The target is a DUF4926 domain-containing protein from an unclassified Methylobacterium: MRRFLIDELDAVTLDVATQTSDGETVPAGTTGTVMAVWGQAEAFEVEFDEPFTGLARVDPSMIRAHQRHE

The starting design was a 77-residue helical minibinder: SKSREEIIESRMNLASEYIEKNDSGEDAKVFKDKVEELLEQMKNADPETQKIIRAQIYRMFVEYLDPDVFRELLKAQ

Here is the predicted structure of the unmutated complex.
């Protein structure tokens, strides 16, 4: 099932602020859910519900912490 | 405002048009049929299952698109 250290449905916490596809700012320290993994885990699509519902591309270098999906 | 389902459906339609133009109508139909099936399953699911299904849908996008194409598609609304 799992192919990568950080994989689909894992929780990830941002180390830096980023923007969703809609231009909403997601601050550092926000936790989202990995929805998809690009290539050999070079990048992720992460869904955030707070502060706003949005989807953002997150690189591994932007991740402070991750928790394995149960 | 728009639901996650409506947003995904709009993105699915744009992606299907791209796939048809750049790959084939057969690939576009396979992609669209699968995403529509998953969207229907999502309507009857609890929030946790909906999240799992959304990940399955975005996996379909990642399998058929390049990162740059997907990013541009997300900006189109």
């Amino acid at each position: 099932m799992r192919r990568f250290l950080i994989d689909e449905l894992d929780a990830v916490t941002l180390d830096v602020a980023t923007q969703t596809s809609d231009g909403e700012t997601v601050p550092a320290g926000t936790t989202g859910t990995v929805m998809a993994v690009w290539g050999q885990a070079e990048a992720f699509e992460v869904e955030f519900d707070e502060p706003f519902t949005g989807l953002a591309r997150v690189d591994p270098s932007m991740i402070r912490a991750h928790q394995r999906h149960e | 405002s728009k639901s996650r389902e409506e947003i995904i459906e709009s993105r699915m339609n744009l992606a299907s048009e791209y796939i048809e133009k750049n790959d084939s109508g057969e690939d576009a139909k396979v992609f669209k049929d699968k995403v529509e099936e998953l969207l229907e399953q999502m309507k009857n699911a609890d929030p946790e299952t909906q999240k799992i299904i959304r990940a399955q849908i975005y996996r379909m996008f990642v399998e058929y698109l390049d990162p740059d194409v997907f990013r541009e598609l997300l900006k189109a609304q």

The site lay mostly on the target's strands. Target L9, M35, W38 and L55 offered hydrophobic surface, alongside acidic E8, D22, E45, E47 and D49 and basic R57. The binder met it with helices 1, 3 and 4. All structures and binding outcomes described here were computed, and none was measured in a laboratory.

## Design 1

Changing the binder's K to M at position 51 and L to V at position 74 left the ranking about level, so the start remained the running best. In helix 3, methionine lay against target L9 instead of T33 and M35. In helix 4, the shorter valine kept target S21 but no longer reached L55. A new hydrogen bond from binder R11 to target S21 may have compensated.

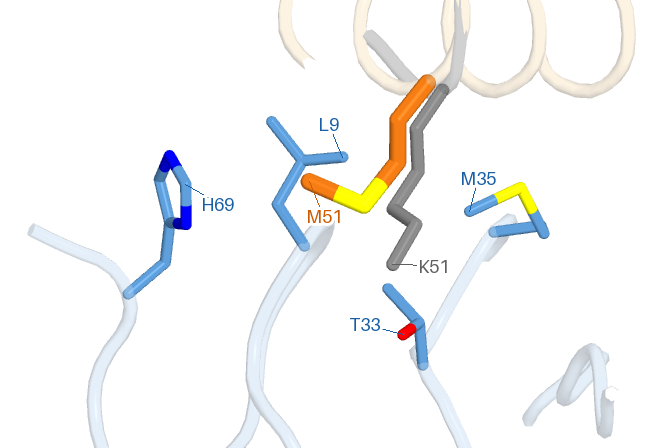
K to M at position 51, with the old side chain gray, the new one orange and target residues, including L9, T33 and M35, blue. Each close-up shows one of several predicted models, with close polar atoms joined by dashes; a bond that most other predictions lack is treated as absent in the text.

## Design 2

With R to Q at position 59 and P to V at position 67, the design ranked far lower. Position 59, in helix 3, traded a salt bridge with target E8 for a hydrogen bond to the V37 backbone. Valine kept proline's contact with target W38. Lost charge pairing or altered helix 4 geometry could have been responsible.

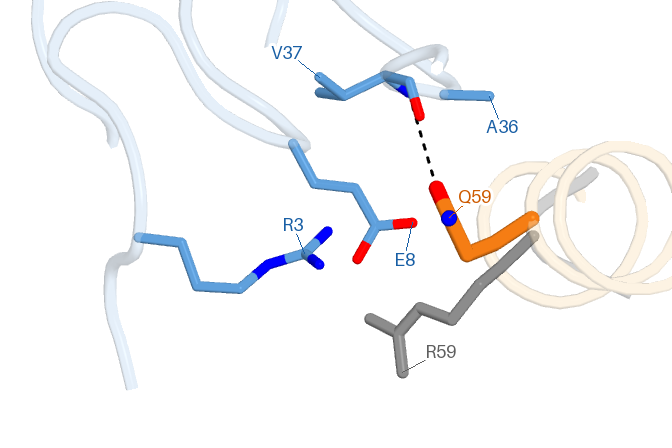
R to Q at position 59, beside target E8 and V37.

## Design 3

I to L at position 19 and F to M at position 70 were together predicted to improve binding, giving a new running best. Position 19, in helix 1, had no lasting target contact either way. In helix 4, methionine retained target W38 but gave up E45 and L55. Elsewhere, binder K2 gained a salt bridge to target D22, and binder R4 a hydrogen bond to the target's F48 backbone. The binder may have settled differently, though neither change can be credited alone.

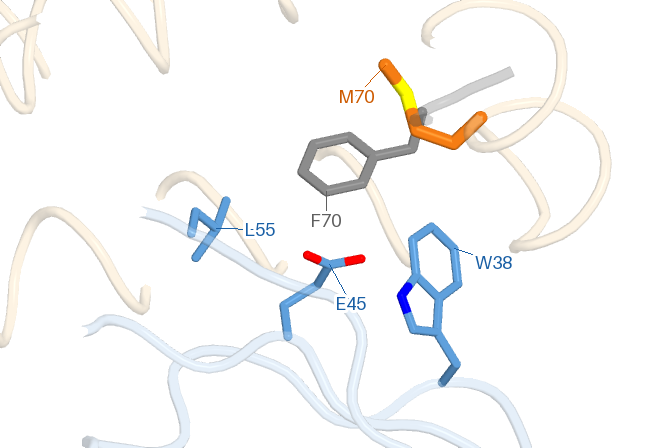
F to M at position 70, with target W38, E45 and L55.

## Design 4

K to E at position 2 with R to G at position 4 scored far below the running best. Glutamate lost the salt bridge to target D22. Glycine, in helix 1, lost arginine's salt bridges to target E47 and D49 and its hydrogen bonds to the F48 and G54 backbone. This acidic patch probably favored positive partners.

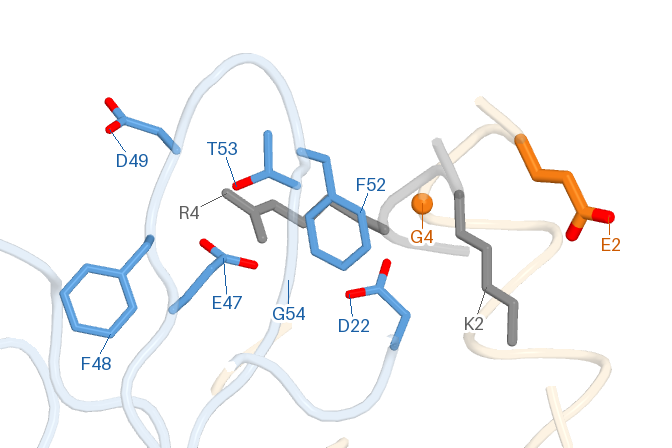
K to E at position 2 and R to G at position 4, near target D22, E47 and D49.

## Design 5

Y to P at position 58 and L to R at position 65 ranked far lower. The complex could not be modelled reliably, leaving the new contacts unknown. Tyrosine had rested on target M35 and L55, while the loop leucine had grazed W38. Proline may have disrupted helix 3 as well as removing that aromatic surface.

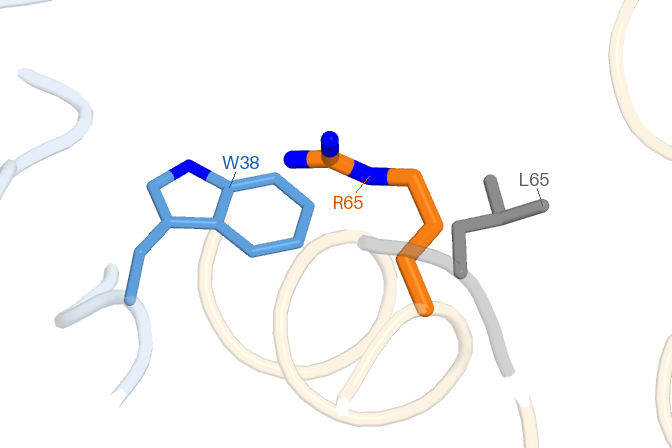
L to R at position 65 near target W38, with the variant overlaid on the earlier pose.

## Design 6

A to V at position 55 with R to Q at position 71 scored above the running best and replaced it. In helix 3, valine sat against target E8, L9 and M35, which alanine had scarcely reached. In helix 4, glutamine hydrogen-bonded to target R57, where arginine had brought like charges together. Binder Y58 also gained a hydrogen bond to target E47. Fuller packing and relief of repulsion were both plausible contributors.

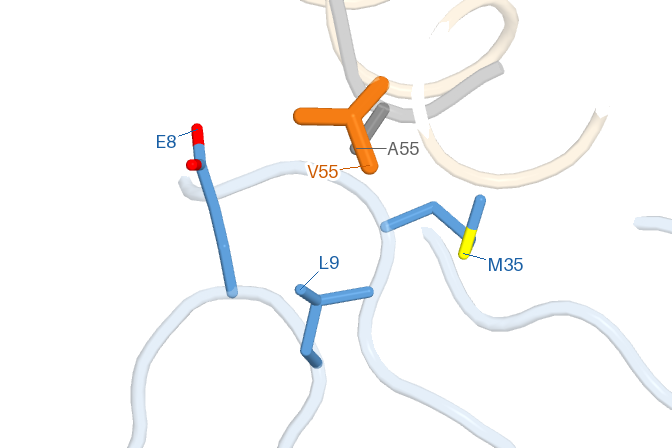
A to V at position 55, among target E8, L9 and M35.

## Design 7

P to L at position 67 and L to H at position 74 were predicted to impair binding relative to design 6. Leucine touched target W38, A43 and R57, but the backbone hydrogen bond from binder position 67 to R57 disappeared. Histidine still met target S21. The broader contact apparently did not offset the losses, which included binder K51's hold on target T33.

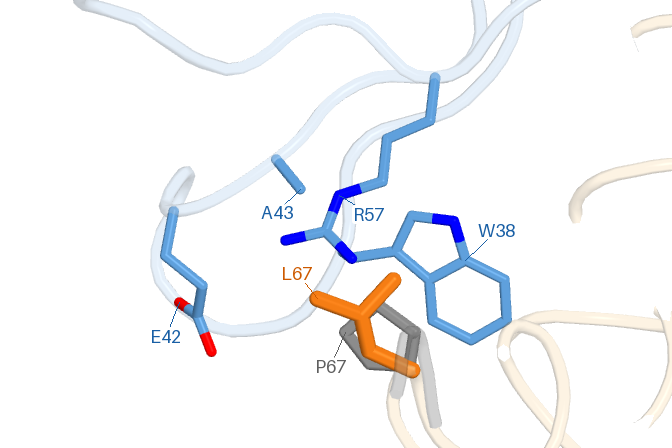
P to L at position 67, with target W38, A43 and R57.

## Design 8

The ranking fell with F to W at position 61 and L to Q at position 74. The larger ring in helix 3 engaged target W38 more fully, and glutamine stayed on target S21. Binder I7 left target G54, but the contacts offered no clear explanation.

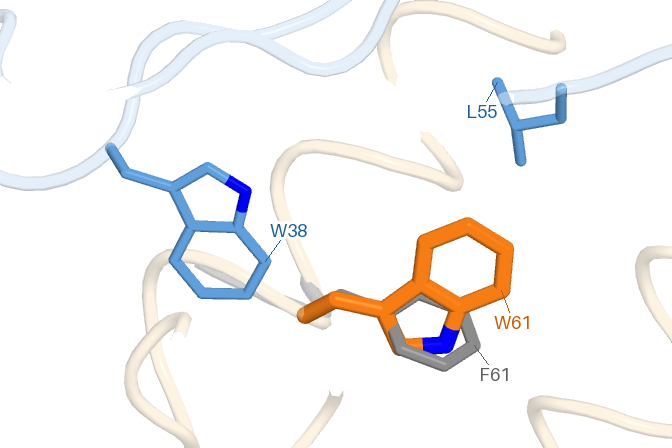
F to W at position 61, near target W38 and L55.

## Design 9

V to H at position 62 and D to T at position 68 scored far below the running best. In helix 3, histidine only brushed target A36 and W38, whereas valine had nestled against W38. In helix 4, threonine lost aspartate's salt bridge to target R57. Either loss could have mattered.

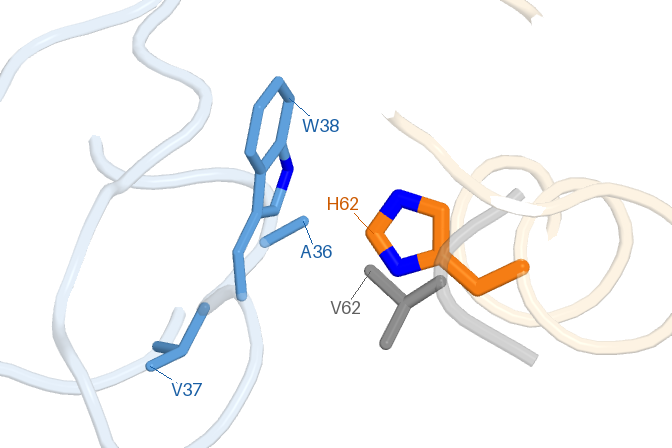
V to H at position 62, beside target A36, V37 and W38.

## Design 10

R to K at position 4 with R to I at position 54 was predicted to impair binding greatly. Lysine preserved the salt bridges to target E47 and D49 but not the backbone hydrogen bonds, suggesting that arginine's branched tip supplied more than charge. In helix 3, isoleucine exchanged a salt bridge with target E47 for contact with M35.

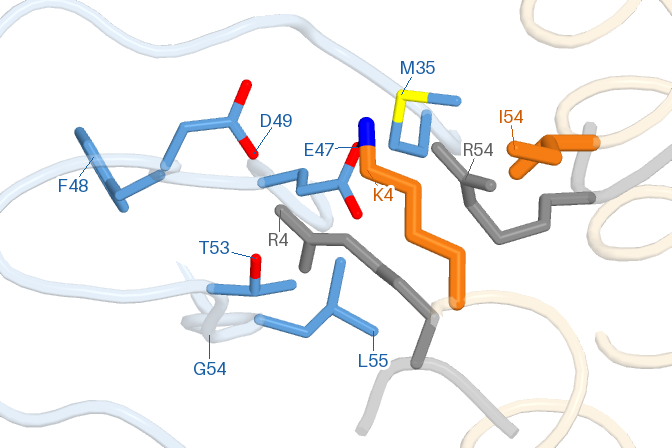
R to K at position 4 and R to I at position 54, with target M35, E47 and D49.

## Design 11

A design carrying R to Y at position 11 and K to R at position 51 ranked much lower. Tyrosine, in helix 1, kept target L55 and hydrogen-bonded to S21, but forfeited the E45 salt bridge. The new arginine paired with target D49, while lysine's hydrogen bond to T33 vanished. Binder R4 and Y58 also lost hydrogen bonds, so the new contacts may have displaced more useful ones.

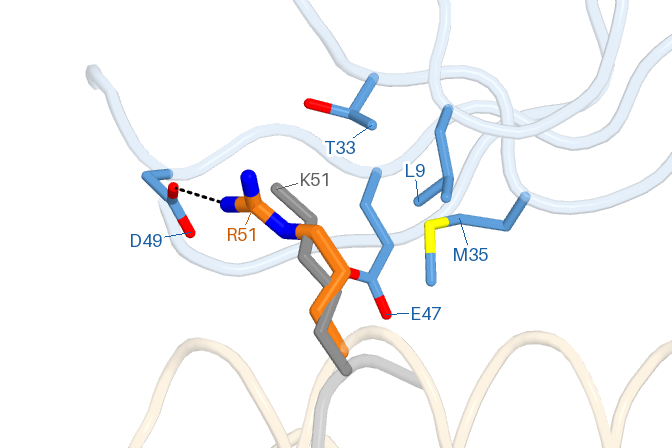
K to R at position 51, near target L9, T33, M35 and D49.

## Design 12

S to V at position 1 and R to F at position 54 scored far below the running best. The terminal residue only skimmed the target in either form. Phenylalanine, like isoleucine earlier, met target M35 in place of E47, and binder R4 lost its hydrogen bonds to the target backbone. Hydrophobic contact seemed a poor substitute for this polar network.

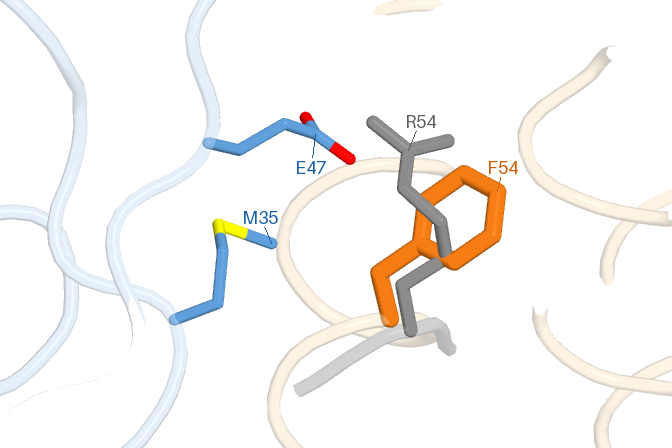
R to F at position 54, with target M35 and E47.

## Design 13

With R to E at position 54 and M to E at position 70, the design ranked lower. Binder E54 placed negative charge near target E47, and binder R4 again lost its bonds to the target backbone. Binder E70 stayed against target W38. Losing the E47 salt bridge probably hurt, though the contacts did not explain why this design fell less than those with a hydrophobic residue 54.

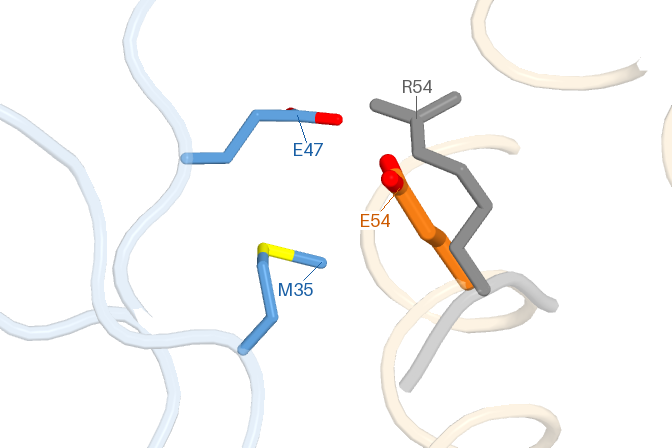
R to E at position 54, with target M35 and E47.

## Design 14

F to L at position 61 and Q to E at position 71 were predicted to impair binding. Leucine, like phenylalanine, hardly reached target W38. Glutamate lost glutamine's hydrogen bond to target R57 and formed no salt bridge, suggesting that opposite charge was insufficient without suitable geometry.

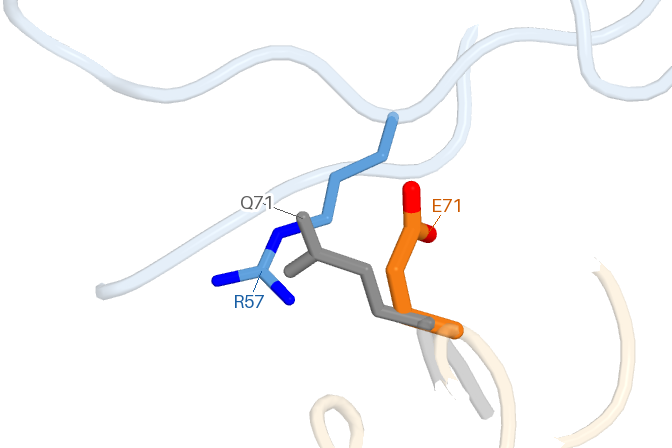
Q to E at position 71, beside target R57.

## Design 15

R to Y at position 4 and R to Y at position 59 ranked far lower. No dependable placement of the binder emerged. The arginines had paired with target E47 and D49, and with E8, respectively, and neutral tyrosines presumably could not replace those anchors.

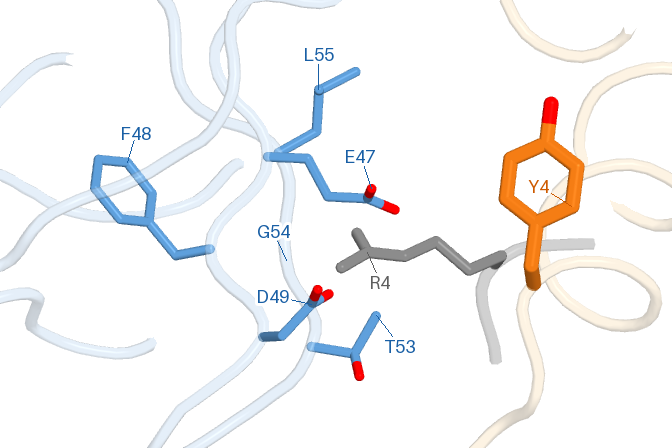
R to Y at position 4, near target E47, F48 and D49.

## Design 16

L to V at position 65 with L to M at position 74 scored far below the running best. The shorter valine nearly lost target W38, while methionine kept S21. Hydrogen bonds from binder K51 and P67 to target T33 and R57 also disappeared, possibly reflecting a wider shift.

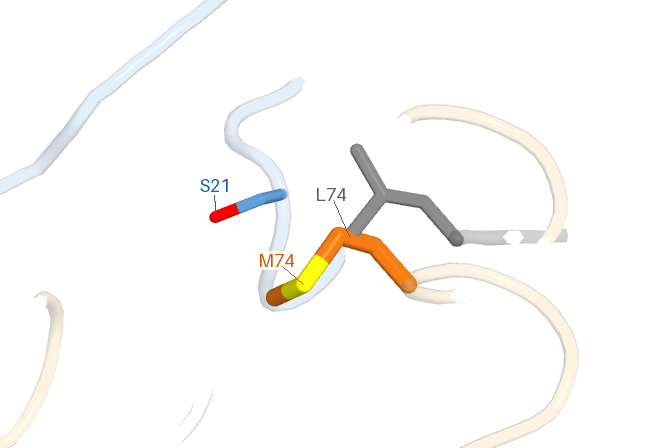
L to M at position 74, beside target S21.

## The final design

Design 6 was the best overall, ranking far higher than the start with a confidently predicted interface. It carried I to L at position 19, A to V at position 55, F to M at position 70 and R to Q at position 71.

Its sequence was: SKSREEIIESRMNLASEYLEKNDSGEDAKVFKDKVEELLEQMKNADPETQKIIRVQIYRMFVEYLDPDVMQELLKAQ

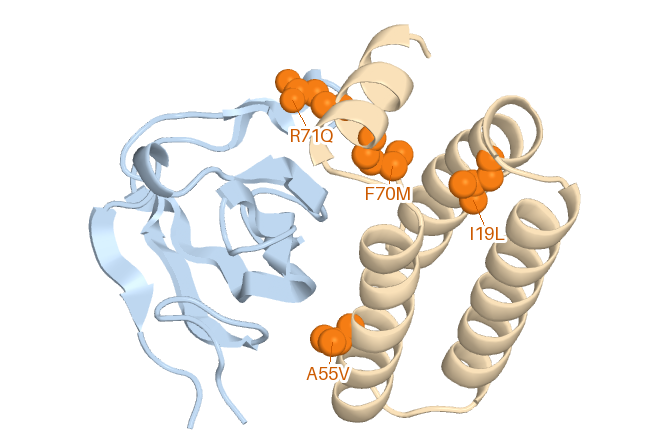
The final complex, with the target pale blue, the binder pale orange and side chains that differ from the start as orange spheres.

## What the target wants

The predictions favored positive side chains facing the target's acids: binder K2 at D22, R11 at E45, R54 at E47 and R59 at E8. Binder R4 combined salt bridges to target E47 and D49 with backbone hydrogen bonds that lysine did not reproduce. Near target R57, they favored binder P67, acidic D68 and neutral Q71.

Hydrophobic contact came from binder V55 on target L9 and M35, binder Y58 on target M35 and L55, and binder V62, L65, P67 and M70 around target W38.

The predictions disfavored designs that removed those salt bridges, put proline at position 58 or loosened the packing around target W38, and extra bulk there brought no evident benefit. Because changes came in pairs, each single-position preference remains an inference.